# Editing a minibinder against a saguaro PLAT domain protein

The binder covers a surface of strands, loops and nearby helices on the PLAT domain-containing protein of *Carnegiea gigantea*. This surface offers backbone for pairing, hydrophobic side chains and scattered charges.

Target sequence: MDKTSQEFCMLVPYDMATHVNGTGRLKASQELARAKGNAVNFPQGQGCTYIVEVQTGDRNWAGTSATVDLRLCYNQTACFVYIPDLTDFGLAGPSHKYFQRGNLDFFRILTKKNCHDVCKITIGHDNAGTSPDWYLDYVKVEAYDGSVPKFENLFVVYQWIAKGQLHLNVTHCPTIKAAAAQLAYVLPSSAI

Starting minibinder, 63 residues: MRKLKVIYDPDEREATAYLDGEPLEVDEILKNEKGTVVAFQFSDGSTLRIDKDGNLEYFPAEQ

Predicted structure:
């Protein structure tokens, strides 16, 4: 039985990676092509569901009109997920105005590879639009294998993300790091 | 400029990619909550994003 496949094609600036640092955006007609299974290894297993919660601060002008991106990382140097536009995964749909003052926004990312601990994130924006400056309280990352919770981690920020510093690296490794202890010190209080 | 081609098989949940006909390994496939493919991530650190309208955007490896 033949299978339906999808084909994605574009021209990309690849020949001088260090000299080309832009988006080669082409309007491609969607091409749907059939492809049969082949001898290429198909991963067996489950993949991962990541739930990302982003709390924009409740202060004047905290929201952003800019495009927000996110990296999920195993540690300080090794990252495994890059999301150029976090709203692609937003649970409130494409018409919702994400990252507005006081919003708690939820994102669901399904990966092919199994769940990894997330010990660092990089979060930021492209400074685009009329009101790009963003005050971010925190980001929470949860991971599930099917319905089975695998880990969760809270990345406390409480900073402006604006021109001059468009991306923040936030490290919180629950296995006892000095930096993580400092970040936990500034967590928002839910206690009375 | 080089031609990037990705063939995604939704039944097998597998992708193969080529850069000017040469194989490029696909390291990750990202899907939204509806199971729609949103991005392919390649072994060289680059990413191909597919927006809600089917438009493509390429992000080179971070420098």
């Amino acid at each position: 039985m033949d299978k339906t496949s999808q084909e994605f094609c574009m021209l990309v600036p690849y020949d001088m990676a260090t000299h080309v640092n832009g988006t080669g955006r082409l309007k491609a007609s969607q091409e749907l092509a059939r492809a049969k299974g082949n001898a290429v290894n198909f991963p067996q297993g489950q993949g991962c569901t990541y739930i990302v919660e982003v709390q924009t601060g409740d202060r004047n002008w905290a929201g952003t009109s800019a495009t927000v991106d996110l990296r999920l990382c195993y540690n300080q140097t090794a990252c495994f997920v890059y999301i150029p536009d976090l709203t692609d995964f937003g649970l409130a749909g494409p018409s919702h105005k994400y990252f507005q003052r006081g919003n708690l926004d939820f994102f669901r990312i399904l990966t092919k590879k199994n769940c990894h601990d997330v010990c660092k994130i990089t979060i930021g924006h492209d400074n685009a639009g009329t009101s790009p400056d963003w005050y971010l309280d925190y980001v929470k990352v949860e991971a599930y294998d099917g319905s089975v919770p695998k880990f969760e981690n809270l990345f406390v920020v409480y900073q402006w993300i604006a021109k001059g510093q468009l991306h923040l690296n936030v490290t919180h490794c629950p296995t006892i790091k000095a930096a993580a202890a400092q970040l936990a010190y500034v967590l928002p209080s839910s206690a009375i | 400029m080089r031609k990037l081609k990705v063939i995604y098989d939704p039944d097998e949940r597998e992708a193969t990619a080529y850069l000017d006909g040469e194989p490029l390994e696909v390291d990750e496939i990202l899907k939204n909550e509806k199971g729609t493919v949103v991005a392919f991530q390649f072994s060289d650190g680059s990413t191909l994003r597919i927006d809600k309208d089917g438009n493509l955007e390429y992000f080179p490896a971070e420098q």

No design here has been made or tested, so all structures and outcomes are computed.

## Tyr58Glu

Q: Binder Tyr58, in strand 6, rests against target Met10 and Val12. Is predicted binding gained or reduced with Tyr58Glu?

A: Reduced. Glutamate reaches the same pair, but the pose shifts. A charge probably suits these hydrophobic neighbours less than a ring does. Tyrosine stays.

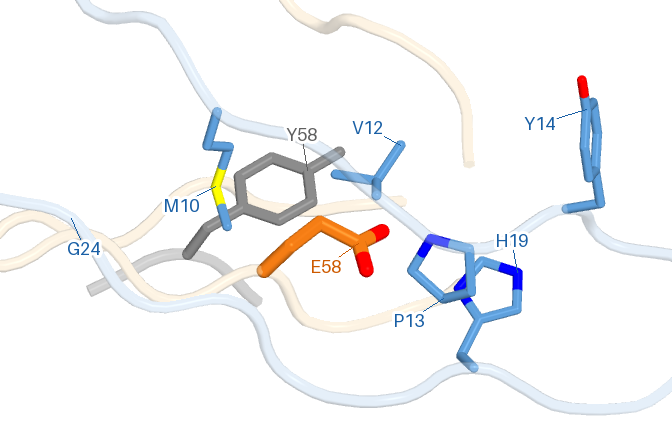
Tyr58Glu near target Met10 and Val12, with the old side chain gray, the new one orange and target residues blue. Only one of the repeated predictions is pictured each time, with dashes for its possible hydrogen bonds; only those that persist from model to model count as bonds in the text.

## Asn32Ile

Q: Binder loop residue Asn32 grazes target Asp88, Phe89, Arg108 and Leu110. Does Asn32Ile undermine what the starting design does well?

A: Yes, severely, in the prediction. The variant cannot be placed reliably, so contacts offer no explanation. The loop may need a backbone shape that branched isoleucine resists.

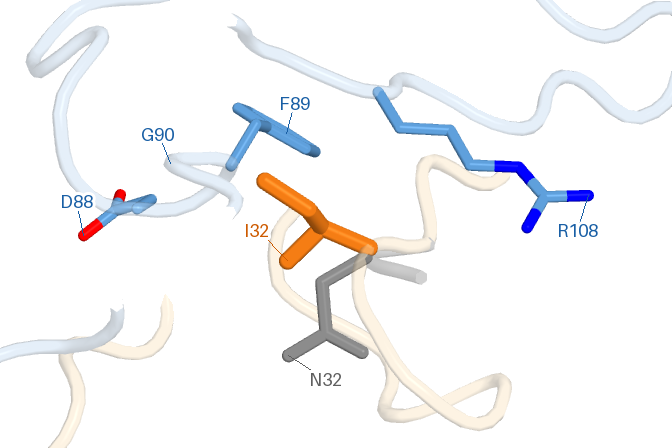
Asn32Ile, overlaid on the earlier pose, near target Asp88, Phe89 and Arg108.

## Lys5Met/Asp27Glu/Gly54Ser

Q: Binder Lys5 (strand 1) forms a salt bridge with target Glu7 and touches Cys9. Binder Asp27 (strand 3) hydrogen-bonds through its backbone to target Lys113, while binder Gly54 (strand 6) has no steady partner. Does Lys5Met/Asp27Glu/Gly54Ser weaken predicted binding?

A: Yes, greatly. In a different pose, Met5 meets target Val81, Ile83, Phe89 and Ile109, Ser54 bonds to target Arg71 and touches His167, and Glu27 makes no lasting contact. Losing the salt bridge may contribute, but no edit is isolated.

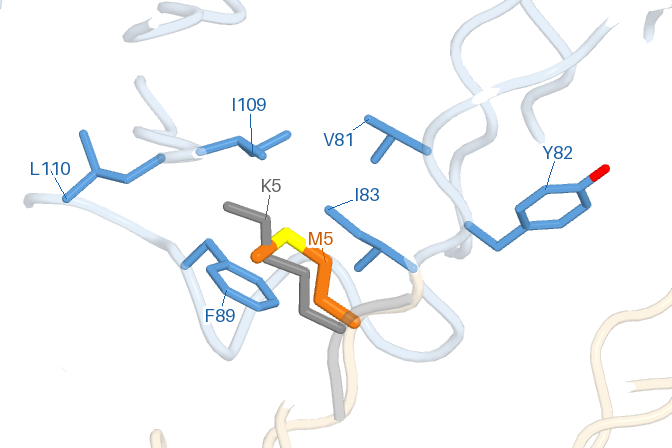
Lys5Met near target Val81, Ile83, Phe89 and Ile109, with the old binder overlaid on the new pose.

## Arg13Met

Q: Binder Arg13, in strand 2, brushes target Lys112. What happens to predicted affinity when Arg13Met is introduced?

A: It rises, and the edit is kept. Methionine also only brushes Lys112. Binder Asp27 gains a salt bridge to target Lys113, while binder Pro10 leaves target Thr4. Removing a positive charge near these lysines may ease repulsion.

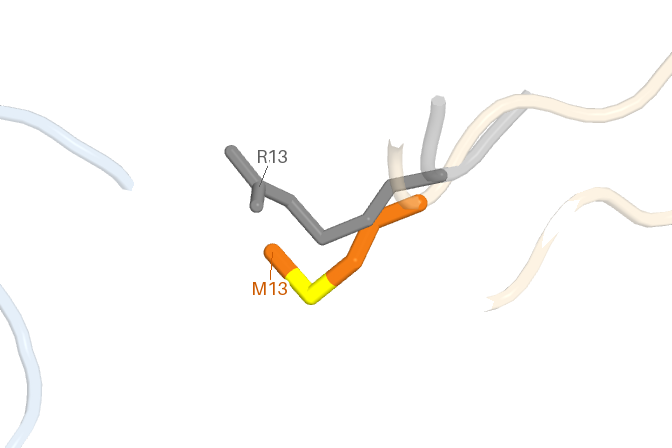
Arg13Met, with no target residue close enough to draw.

## Glu28Tyr

Q: Binder Glu28, in strand 3, lies against target Thr111, Lys112 and Lys113, hydrogen-bonding to both lysines' backbones. Should I expect Glu28Tyr to leave binding intact, or change it?

A: Expect a large change for the worse. Tyrosine bonds instead to target Tyr74 and His116 and touches Phe80, Val81 and Lys113. Binder Asp27 loses its salt bridge. New contacts here and elsewhere apparently cannot replace glutamate's hold on the lysine loop.

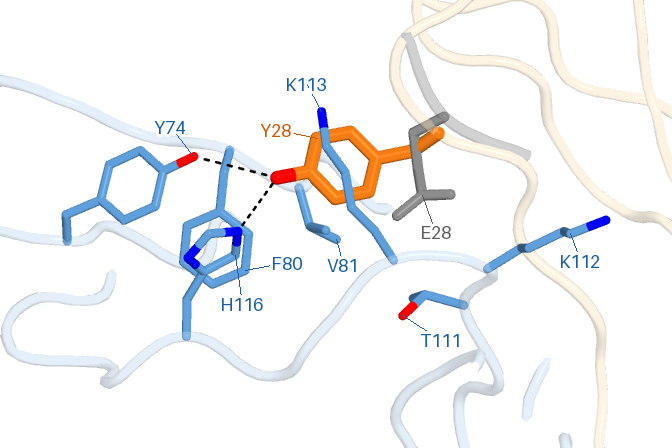
Glu28Tyr among target Tyr74, Lys112, Lys113 and His116.

## Lys3Arg

Q: Binder Lys3, in strand 1, skims target Met10 and Leu11. Which is predicted to bind more tightly, Lys3Arg or the best design so far?

A: Neither; they look equivalent. Arginine keeps the charge and the faint contacts, which probably explains the tie. Lysine stays.

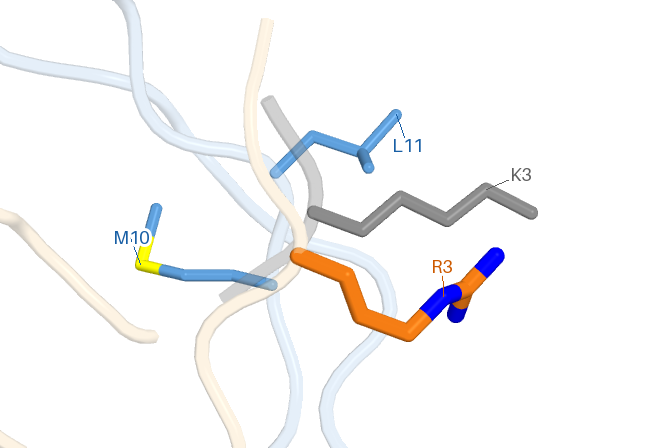
Lys3Arg beside target Met10 and Leu11.

## Gln41Asn

Q: Binder Gln41, in strand 4, hydrogen-bonds to the backbones of target Phe80 and Tyr82 and touches Val81. Is predicted binding gained or reduced with Gln41Asn?

A: Gained, and the edit carries forward. Asparagine keeps the Tyr82 bond and nestles against that residue. As the pose shifts, binder Leu30 and Thr47 reach target Ile109 and Pro84 respectively, although binder Asp27 loses its salt bridge. The shorter amide may let the surfaces fit better.

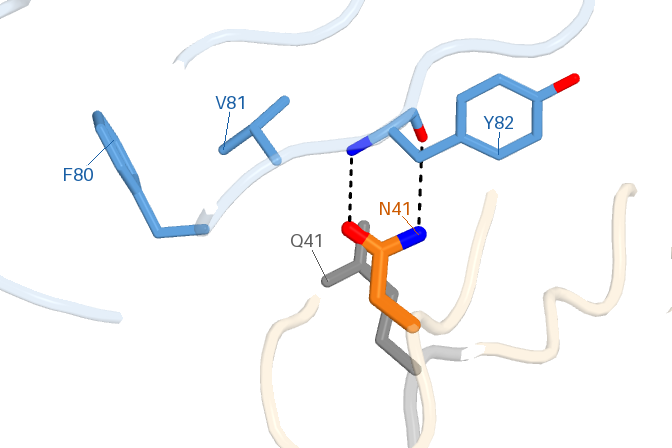
Gln41Asn beside target Phe80, Val81 and Tyr82.

## Asp27Ala

Q: Binder Asp27 still bonds through its backbone to target Lys113. Does Asp27Ala undermine the best design so far?

A: No, it is predicted to keep pace. Alanine makes the same bond, suggesting that the carboxylate is dispensable here. The edit is not adopted.

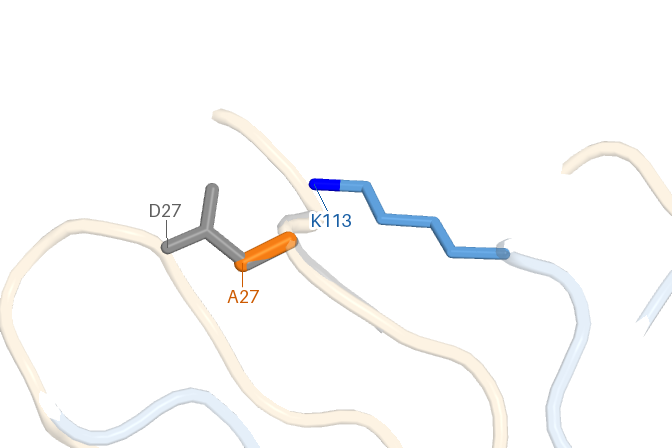
Asp27Ala beside target Lys113.

## Glu57Tyr

Q: Binder Glu57, in strand 6, forms a salt bridge with target Arg25 and touches Lys27. Does Glu57Tyr weaken predicted binding?

A: Yes, it does. The pose shifts and tyrosine finds no steady partner. A bulky neutral ring may fit this polar spot poorly.

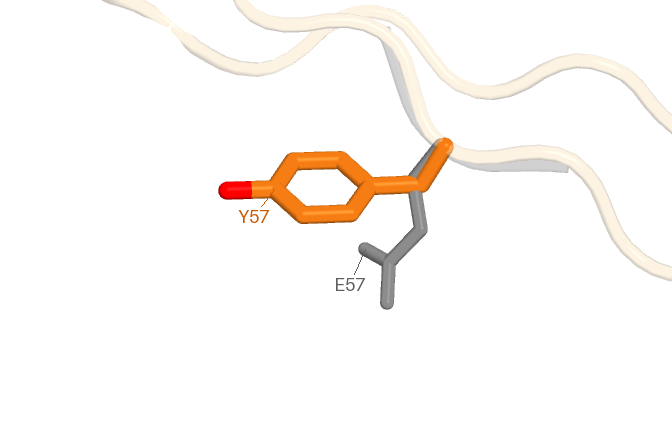
Glu57Tyr, with the old binder overlaid on the new pose and no target residue close enough to draw.

## Leu4Tyr/Lys31Phe/Gly35Val

Q: Binder Leu4 (strand 1) pairs backbones with target Met10 and touches it and Val12. Binder Lys31 (strand 3) pairs with and rests on target Leu110, while binder loop residue Gly35 grazes target Val40, Asn41 and Leu110. What happens to predicted affinity with Leu4Tyr/Lys31Phe/Gly35Val?

A: It rises, and all three are kept. Both backbone pairings persist, and Tyr4 still touches target Val12. Phe31 lies against target Phe42, Leu110 and Lys112, and Val35 against target Val40 and Phe42. Covering this hydrophobic patch plausibly helps, though the credit cannot be divided.

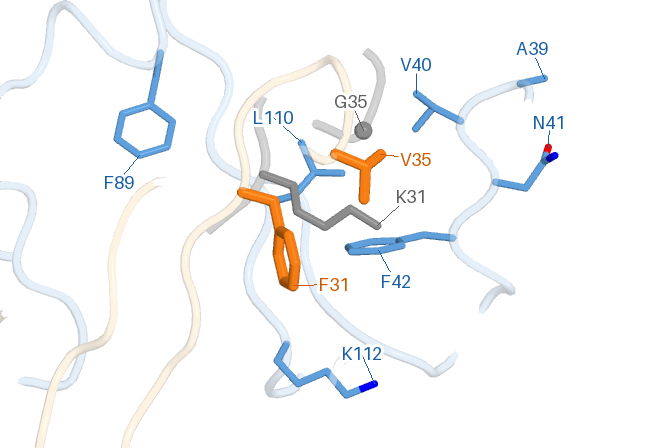
Lys31Phe/Gly35Val near target Val40, Phe42, Leu110 and Lys112.

## Leu30Pro

Q: Binder Leu30, in strand 3, sits among target Val81, Ile83 and Phe89. Should I expect Leu30Pro to leave binding intact, or change it?

A: Expect it to become far worse. No trustworthy pose emerges. Proline lacks a backbone amide hydrogen and leucine's reach, so it probably disrupts both the strand and its hydrophobic packing.

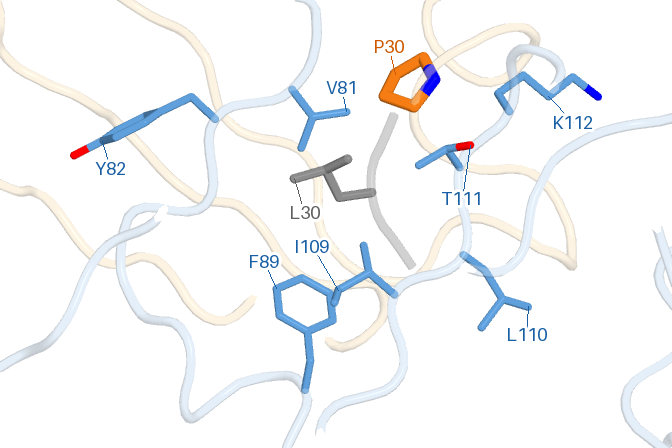
Leu30Pro, overlaid on the earlier pose, near target Val81 and Phe89.

## Val38Ala

Q: Binder Val38, in strand 4, contacts target Asp88 and Phe89. Compare Val38Ala with the best design so far: which is predicted to bind more tightly?

A: Neither; they look alike. Alanine retains only Phe89, suggesting that the Asp88 contact adds little. Valine stays.

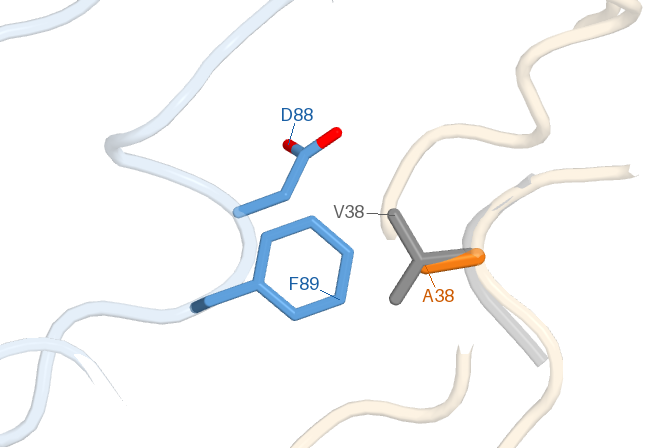
Val38Ala beside target Asp88 and Phe89.

## Glu57Lys

Q: Binder Glu57 now touches and hydrogen-bonds to target His19. Is predicted binding gained or reduced with Glu57Lys?

A: Neither; it is about unchanged. Lysine merely skims target Met10 and Val20, and binder Val35 loses target Phe42. Glutamate stays, though its charge and hydrogen bond seem unnecessary in this design.

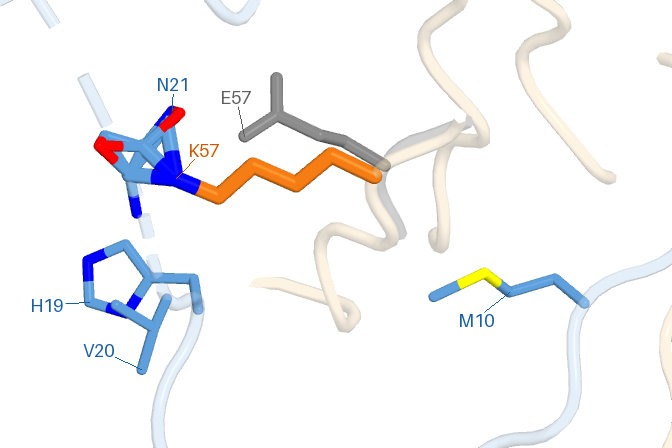
Glu57Lys near target Met10, His19 and Val20.

## Tyr4Leu/Phe31Lys/Ile50Val

Q: Binder Tyr4 touches target Val12, binder Phe31 covers target Phe42, Leu110 and Lys112, and binder Ile50 (strand 5) meets target Phe8. Does Tyr4Leu/Phe31Lys/Ile50Val undermine the best design so far?

A: Yes, predicted binding drops sharply. The pose shifts, Leu4 and Val50 lack steady contacts, and Lys31 keeps only its backbone pairing. Lost hydrophobic packing and lost strand pairing at position 4 are likely causes, but no single edit can be blamed.

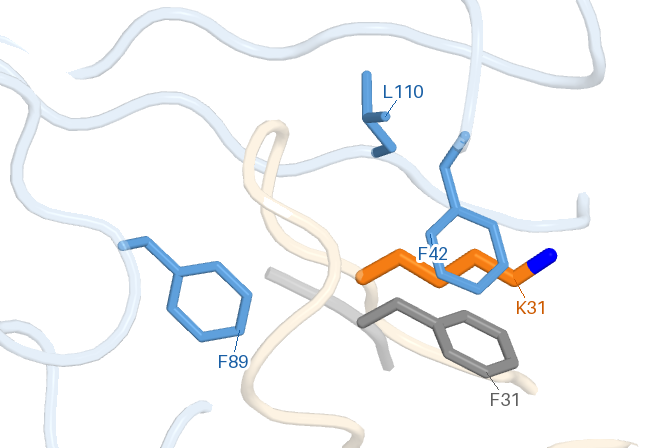
Phe31Lys near target Phe42, Phe89 and Leu110, with the old binder overlaid on the new pose.

## Tyr58Phe

Q: Binder Tyr58 still rests against target Met10 and Val12. Does Tyr58Phe weaken binding?

A: No, predicted binding looks unaffected. Phenylalanine keeps both contacts. Taken with Tyr58Glu, this suggests that the ring matters more than the hydroxyl. Tyrosine stays.

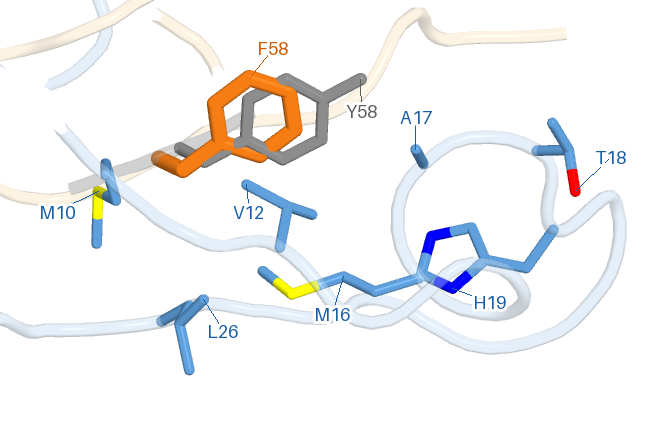
Tyr58Phe beside target Met10 and Val12.

## Tyr4Ala/Arg49Glu/Glu57Arg

Q: Binder Arg49 (strand 5) touches target Pro84 and forms salt bridges with Asp85 and Asp88. Binder Tyr4 and Glu57 contact target Val12 and His19 respectively. What happens to predicted affinity with Tyr4Ala/Arg49Glu/Glu57Arg?

A: It falls steeply. Glu49 faces both aspartates, Ala4 keeps only its backbone pairing with target Met10, and Arg57 grazes target Met10 and Asp85. Charge repulsion and lost packing probably contribute, in unknown shares.

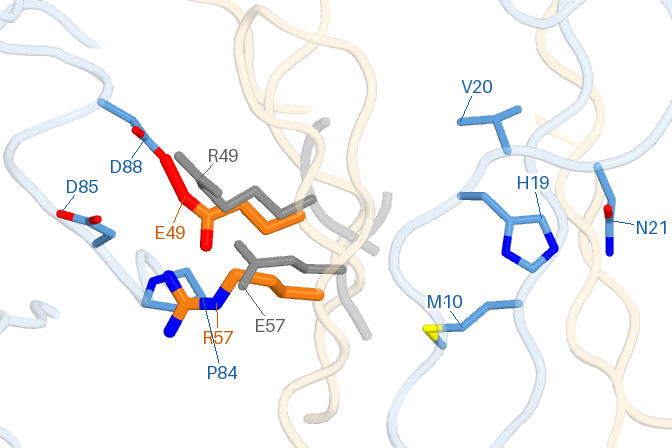
Arg49Glu/Glu57Arg near target Met10, His19, Asp85 and Asp88.

## Leu4Tyr/Arg13Met/Lys31Phe/Gly35Val/Gln41Asn

These five edits give the best design overall, predicted to bind far better than the start, with a confidently modelled interface.

Final sequence: MRKYKVIYDPDEMEATAYLDGEPLEVDEILFNEKVTVVAFNFSDGSTLRIDKDGNLEYFPAEQ

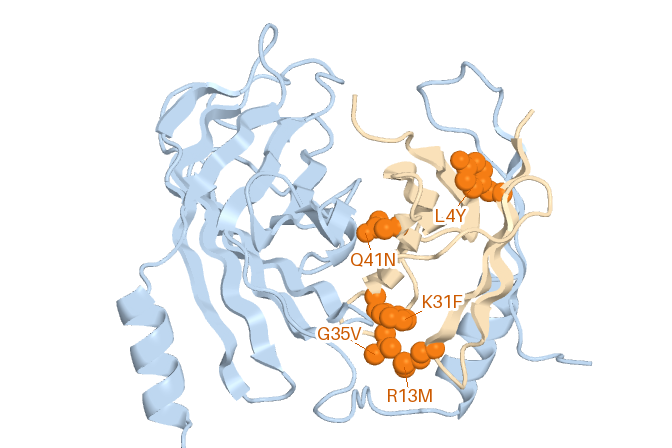
The final complex, with the target pale blue, the binder pale orange and changed side chains as orange spheres.

## What this target wants

The predictions favor backbone pairing at two places: binder strand 1 along target Gln6 to Val12, and binder strand 3 along target Leu110 to Lys112. Hydrophobic side chains support both. Binder Leu30 meets target Val81, Ile83 and Phe89, and an aromatic at binder position 58 covers target Met10 and Val12. Binder Tyr4, Phe31, Val35 and Ile50 also look useful, though they are only edited in groups.

Near the target's Lys112 and Lys113, the predictions favor glutamate at binder position 28 and methionine over arginine at 13. They prefer the shorter amide at binder position 41, beside target Tyr82, and probably a positive charge at 49, facing target Asp85 and Asp88.

In the binder, Arg3, Ala27, Ala38 and Lys57 each appear tolerated. The predictions argue against proline at 30, isoleucine at 32, tyrosine at 28 or 57, and glutamate at 58.